# Shaping a Minibinder for LolD

The binding site on LolD, the ATP-binding protein of the lipoprotein-releasing system, poses a problem of mixed chemistry. Leucines and valines lie among arginines, aspartates and polar loops, so a binder must cover nonpolar surface without stranding groups that need water or a partner.

Target sequence: MSSTVLTLSGVSHSYGRTQALRDATLSVAPGEVVAVTGPSGCGKSTLLLLAAGVLRAQTGRVVVAGSELSGADDTARAVVRRRSVGLVLQFGQLVPDLPVLDNVALPLLLEGHPADDARAAAAGWLDRVGLAIGPDTLPAQLSGGQAQLAAAARALVHGPALLLADEPTASLDTRSGRALLDLMLSSTVSAGGAVLLVTHDNIVAARADREVRLRGGVIEHEVALS

Starting minibinder, 84 residues: SSEKEKLIEELLELLENFDIKDVEKIIEKLEKIAEFESGAIKHIYAYFADELEKYYEEGNEKEIKKLVKDLKAFIKSGILPLFV

Modelled complex:
Amino acid sequence: MSSTVLTLSGVSHSYGRTQALRDATLSVAPGEVVAVTGPSGCGKSTLLLLAAGVLRAQTGRVVVAGSELSGADDTARAVVRRRSVGLVLQFGQLVPDLPVLDNVALPLLLEGHPADDARAAAAGWLDRVGLAIGPDTLPAQLSGGQAQLAAAARALVHGPALLLADEPTASLDTRSGRALLDLMLSSTVSAGGAVLLVTHDNIVAARADREVRLRGGVIEHEVALS
Amino acid sequence: SSEKEKLIEELLELLENFDIKDVEKIIEKLEKIAEFESGAIKHIYAYFADELEKYYEEGNEKEIKKLVKDLKAFIKSGILPLFV
Repeated sequence: MSSTVLTLSGVSHSYGRTQALRDATLSVAPGEVVAVTGPSGCGKSTLLLLAAGVLRAQTGRVVVAGSELSGADDTARAVVRRRSVGLVLQFGQLVPDLPVLDNVALPLLLEGHPADDARAAAAGWLDRVGLAIGPDTLPAQLSGGQAQLAAAARALVHGPALLLADEPTASLDTRSGRALLDLMLSSTVSAGGAVLLVTHDNIVAARADREVRLRGGVIEHEVALS
Repeated sequence: SSEKEKLIEELLELLENFDIKDVEKIIEKLEKIAEFESGAIKHIYAYFADELEKYYEEGNEKEIKKLVKDLKAFIKSGILPLFV
């Protein structure tokens, strides 16, 4: 039996007096796409950040790619993120002083891959997302949509076991958004990876194998999508 | 927006010239900046605000200085600190 790629067991988290998640339990299997939906402020982004190990769960257990994050320090969680997780946030978060090519190569560079190999892999992914740029192009030269394509390429360059996406197509037109989403899902799933997709867009959520609805920090129900 | 950009610039000045007496000002700036953000980025700013408040109430200057360093890196480099 294949292990899950992501497991949250009874996870709670609060920001000051606001409880963002309460007793959240969720697992994502290899090759599975799960959409997390719900109203604004319901805990969707908090759940994604806990899955990324950016936040430490205040109670409960978080396991990513076989590594338990819920008892790990900041350094150990960062290692898991760097090696096993691809993270795409709603608006591209590129390092402004680093060329776009090097931004995309960054997960490989941080793992000590030779720079020429990392850049070649990054160039391949930039081509796949449809972003034509020169080797010295800086993030300030990109539109918001182009920056998002580059950020998605960065999330995919190292072949993550878990892809975490927060409204990944919100800054793109419909055609570009669909193309990027198709690529992100197909490349991850075909490699046996798992996807957790946070969105308020029903068309985007319909791309998942199942939908998990959050309300008031609680998972209300799960719906299998055919 | 220019308002968000101005707030970020003011926050960076406080972090570059960090003095422990400014922690409450830093928290206020973080909360205001978070109002201009959405999704996960909003929650990252909220995280820094909450952690700073916790350690400030505890008098834990060592952890405050670490958070200030990490926050400055996040603002200058975006999500890069999440990988290291």

All structures and binding effects here were inferred by computation, not observed. Each round mutated the current lead, the best design to that point. Residues belong to the binder unless marked as the target's.

## The charged edge

Round 1 tested L67K in helix 4, where leucine had no steady target contact. The model predicted improved binding, and the mutation was kept. K67 formed a salt bridge with target D74 while K66 lost its own, suggesting that position 67 presented the charge more favorably.

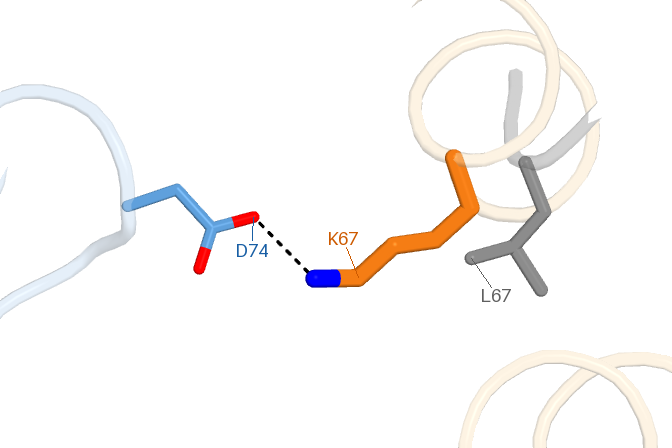
L67K beside target D74, with the old side chain gray, the new one orange and target residues blue. These views use one predicted model apiece and draw its polar contacts as dashes; a bond that most other predictions lack is treated as absent in the text.

Round 2 combined E51Y in helix 3 with K67Y, replacing the salt-bridge partners of target R56 and D74, respectively. The prediction placed the variant below the current lead. No reliable pose emerged, although losing both charge pairs was a plausible cause.

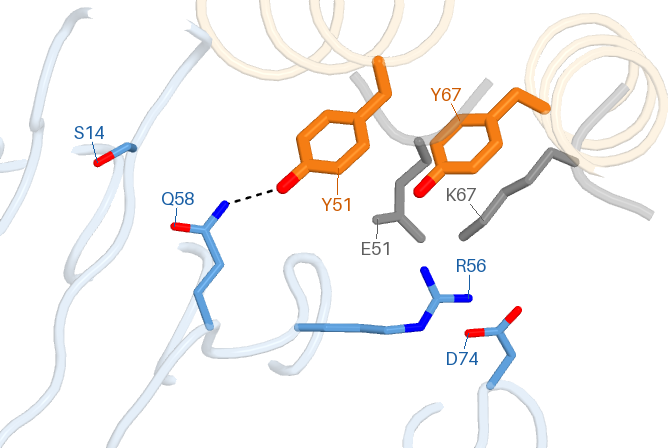
E51Y and K67Y with target S14, R56, Q58 and D74.

## Helix 3 and the neighboring loops

Round 3 paired A40E in helix 3 with I79W in the C-terminal loop. A40 lay against target L49 and L89, its backbone hydrogen-bonded to target S45 and D166, while I79 touched target V95 and R154. Following these mutations, predicted binding was greatly reduced. The binder could not be placed with confidence. Glutamate may have been repelled by target D166, but tryptophan could also have contributed.

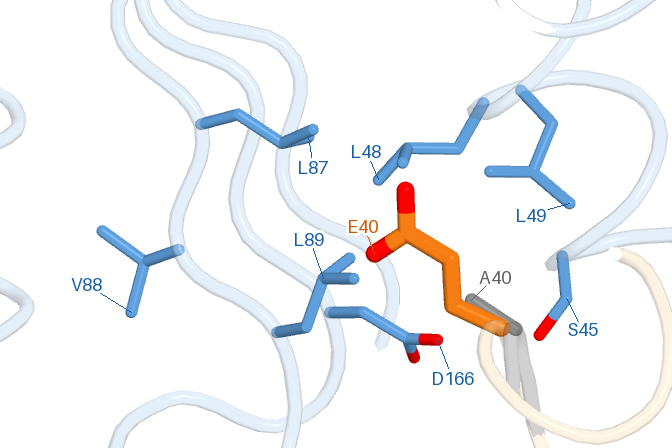
A40E laid onto the earlier design's pose, near target S45, L49, L89 and D166.

Round 4 tested H43E and L82D. H43 in helix 3 rested on target Y15, and loop residue L82 had no steady partner. The pair left modelled binding about as it was and was not kept. E43 hydrogen-bonded to target Y15 and T46, and D82 touched target A78. The cost of stripping water from the carboxylates may have offset these contacts.

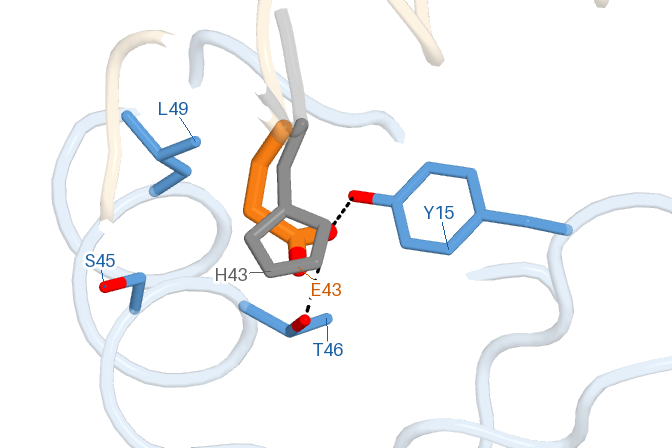
H43E with target Y15, S45, T46 and L49.

Round 5 introduced H43Y and A46L at two helix 3 positions that touched target Y15. In essence, they boosted predicted binding, and both were carried forward. Each retained that contact, Y43 also reached target S45, and K54 no longer sat near the like charge of target R56. Fuller coverage of the target's aromatic ring probably helped, though neither mutation was tested alone.

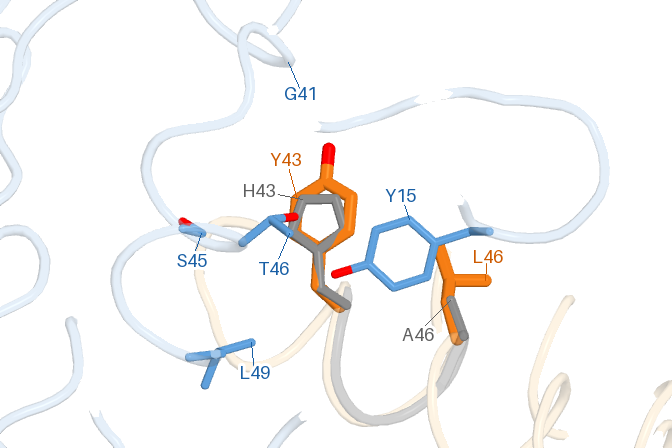
H43Y and A46L with target Y15, S45 and their neighbors.

Round 6 combined the loop mutations G39W and I79Y. G39 only grazed target S45, Q90 and D166, while I79 lay against target Q93 and R154. The model predicted severely impaired binding. W39 gained a hydrogen bond to target Q90, but Y79 lost target R154, I41 lost target Q93, and the backbone bonds from A40 to target S45 and from F83 to target R82 disappeared. The added bulk may have unseated the binder.

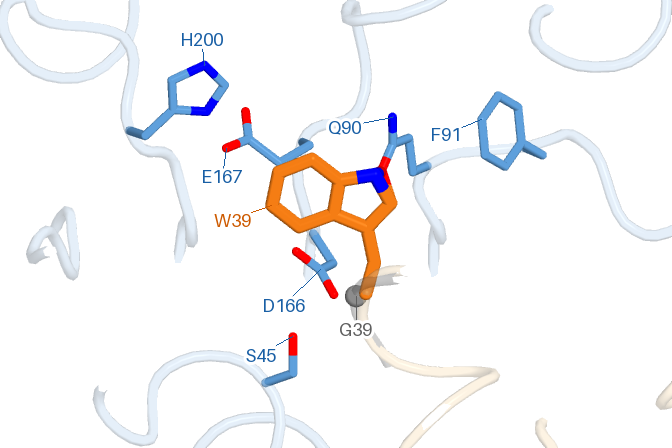
G39W with target S45, Q90, D166 and E167.

Round 7 tested Y47W and D50V in helix 3. Y47 contacted target L55, while D50 touched target Y15 and hydrogen-bonded to the backbone of target G16. The calculation ranked the pair below the current lead. Both packing contacts survived, but valine could not make the hydrogen bond, and F83 slipped off target P107 and L110. Either loss could have mattered.

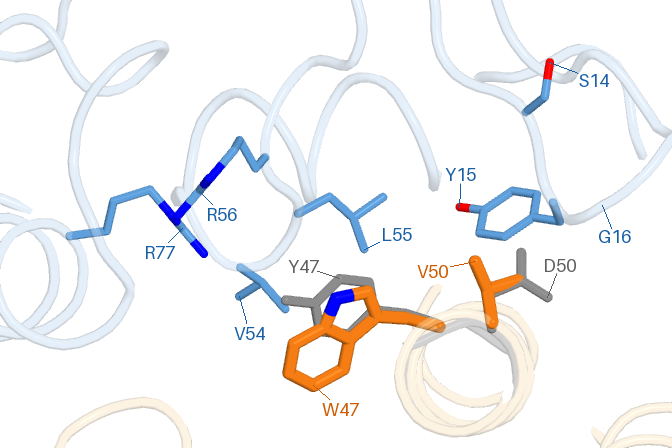
Y47W and D50V with target Y15, G16 and L55.

## The C-terminal loop and the helical face

Round 8 introduced I79G and L82F. In the current lead, I79 touched target Q93 and R154, while L82 touched target V54 and made a backbone hydrogen bond to target R81. Following the change, predicted binding was enhanced, and this variant became the lead. G79 merely brushed target Q93, but L80 now met target Q93 and R154. F82 settled on target L106, P107 and L110, replacing F83 at the latter two. Glycine's flexibility may have let the loop repack.

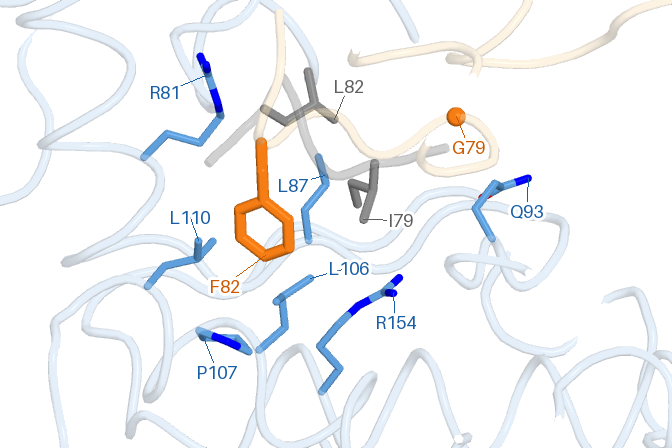
I79G and L82F with target Q93, L106, P107, L110 and R154.

Round 9 paired A40Y with G79N. A40 still sat against target S45, L49, L89 and D166, while G79 scarcely reached target Q93. The computed effect was to weaken binding greatly. No dependable pose was found, so crowding by tyrosine in the alanine's place remained only a plausible explanation.

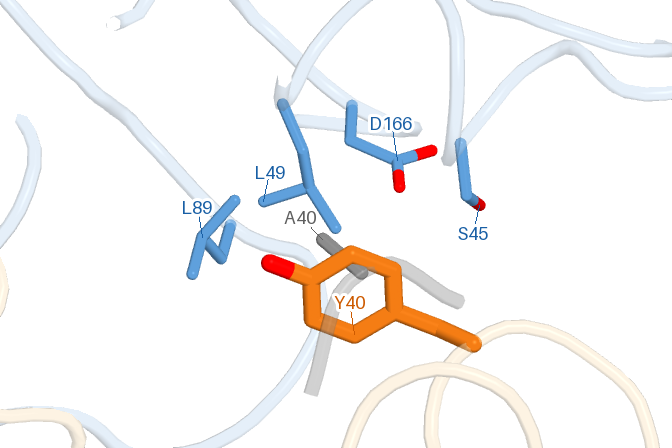
A40Y with target S45, L49, L89 and D166.

Round 10 tested Y47L alone, replacing the ring that lay against target L55. Put simply, it reduced predicted binding sharply. Leucine still touched that residue, while the C-terminal loop gained some contacts and lost others. The contacts did not explain so large a drop, though tyrosine's broad ring may have covered the surface better.

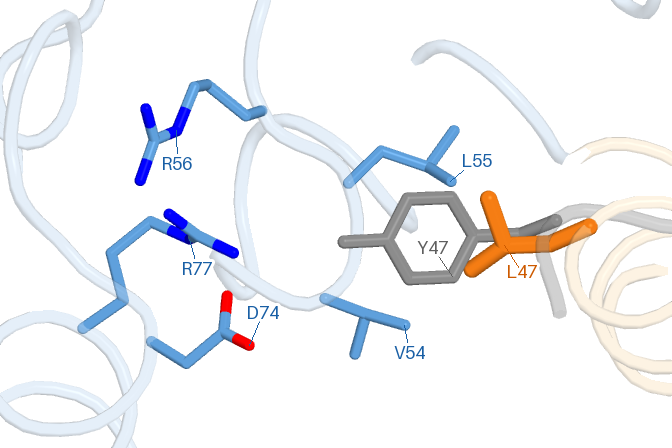
Y47L with target V54, L55, R56, D74 and R77.

Round 11 made the single mutation F82W, where phenylalanine touched target L106, P107 and L110. The model reported essentially unaltered binding, and the current lead stood. Tryptophan kept those partners and added target R81 and R154, suggesting that extra surface here brought little net benefit.

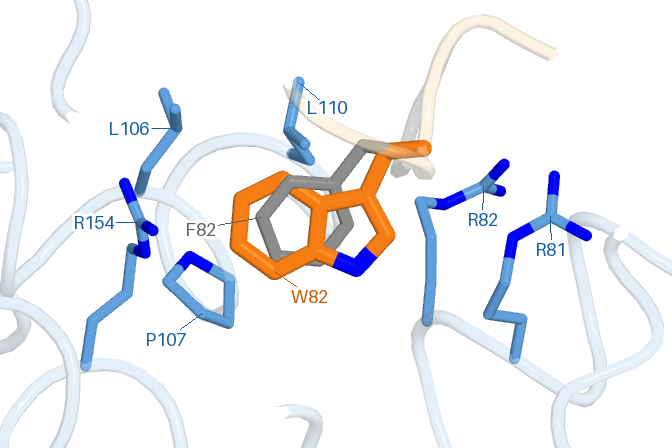
F82W with target R81, L106, P107, L110 and R154.

Round 12 combined Y43F and K67M. Y43 rested against target Y15 and S45, and K67 paired with target D74. The prediction put the variant below the current lead. F43 retained both contacts, whereas M67 had no steady partner and the salt bridge reverted to K66. This fitted the preference for lysine at 67 in round 1, although the missing hydroxyl, or F82 losing target L110, could also have counted.

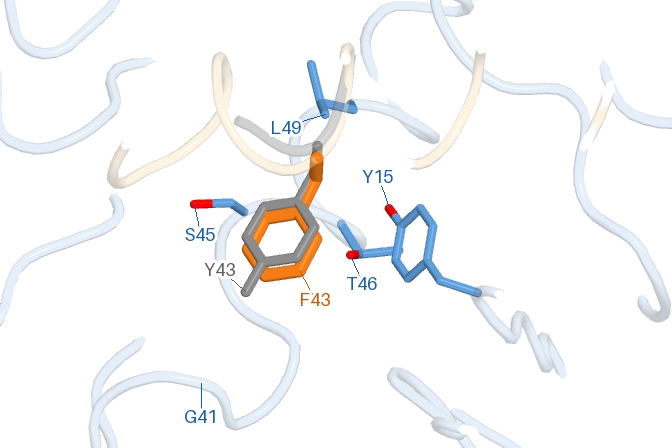
Y43F with target Y15, S45 and their neighbors.

Round 13 tested E35K and F82L. E35 in helix 2 had no steady target contact, while F82 lay on target L106, P107 and L110. After these mutations, modelled binding was enhanced, and both were kept. L82 touched target R82, L106 and L110, K35 found no lasting partner, and L80 lost target Q93. These contacts offered no clear reason for the gain.

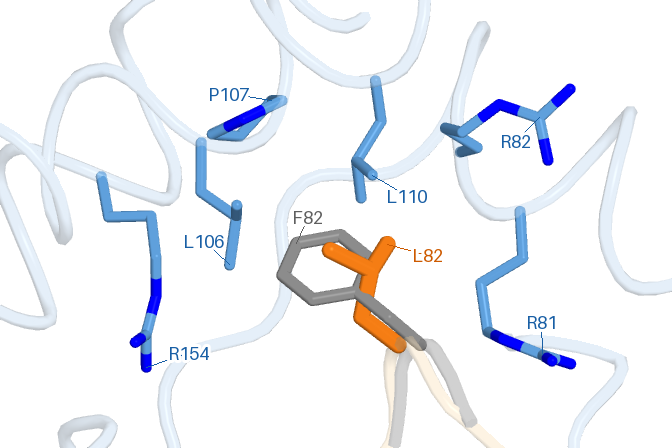
F82L with target R82, L106, P107 and L110.

Round 14 paired A40E with L80W. A40 occupied its site beside target L49, L89 and D166, and L80 leaned on target R154. The predicted effect was to weaken binding greatly. E40 lay near the like charge of target D166, W80 shifted onto target L49, V54, L87 and L89, and I41 lost target L89 and Q93. Repulsion and competition for space were both likely contributors.

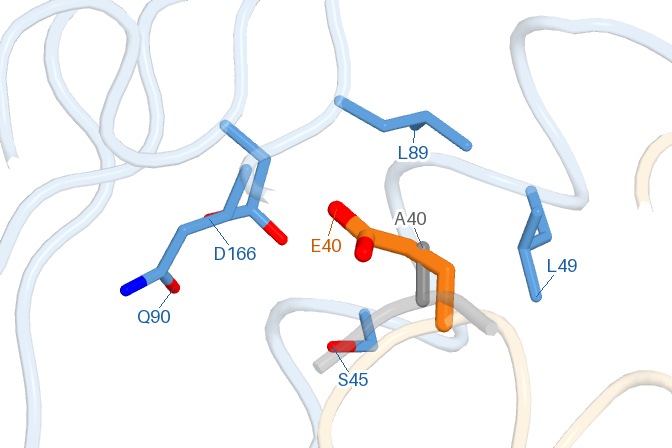
A40E with target S45, L49, L89, Q90 and D166.

Round 15 combined I44W and L82Y. I44 in helix 3 touched target L49 and V54, and L82 touched target R82, L106 and L110. In short, the pair cut predicted binding steeply. W44 kept the same partners, but Y82 moved to target R81 and hydrogen-bonded to the backbone of target V85, while E51 lost its salt bridge to target R56. Bulk at 44 may have shifted the helix, or the new hydroxyl may have redirected the loop.

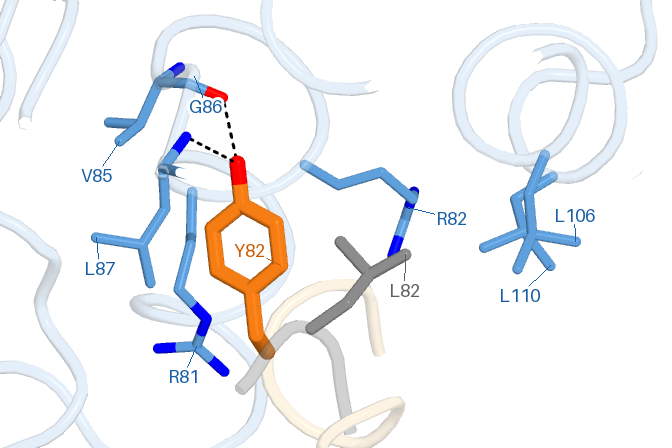
L82Y with target R81, V85, L106 and L110.

## The interface as a whole

The best design came from round 13 and was predicted to bind far better than the start. It carried E35K, H43Y, A46L, L67K and I79G, with position 82 back at leucine.

Final sequence: SSEKEKLIEELLELLENFDIKDVEKIIEKLEKIAKFESGAIKYIYLYFADELEKYYEEGNEKEIKKKVKDLKAFIKSGGLPLFV

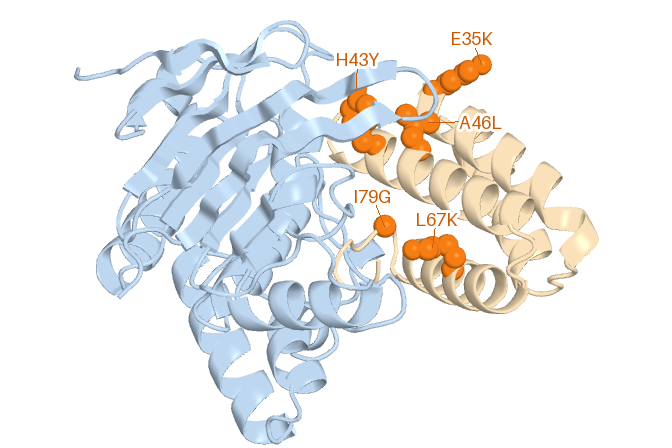
The final complex, with the target pale blue, the binder pale orange and side chains that differ from the start as orange spheres.

The predictions favored an interface built on helix 3: a small alanine at 40, isoleucines at 41 and 44 against the target's leucines, tyrosine at 43 with leucine at 46 over target Y15, and tyrosine at 47 on target L55. Around this core, the best design kept D50 bonded to the backbone of target G16, E51 opposite target R56 and K67 opposite target D74. In the C-terminal loop, the predictions favored glycine at 79 together with a nonpolar residue at 82 facing target L106 and L110, where leucine sufficed.

The clearest substitution to avoid was leucine at 47. The predictions also disfavored acid or bulk at 40, large aromatics at 39, 44, 79 or 80, and removal of the polar partners at 50, 51 and 67, although these warnings rested on paired mutations.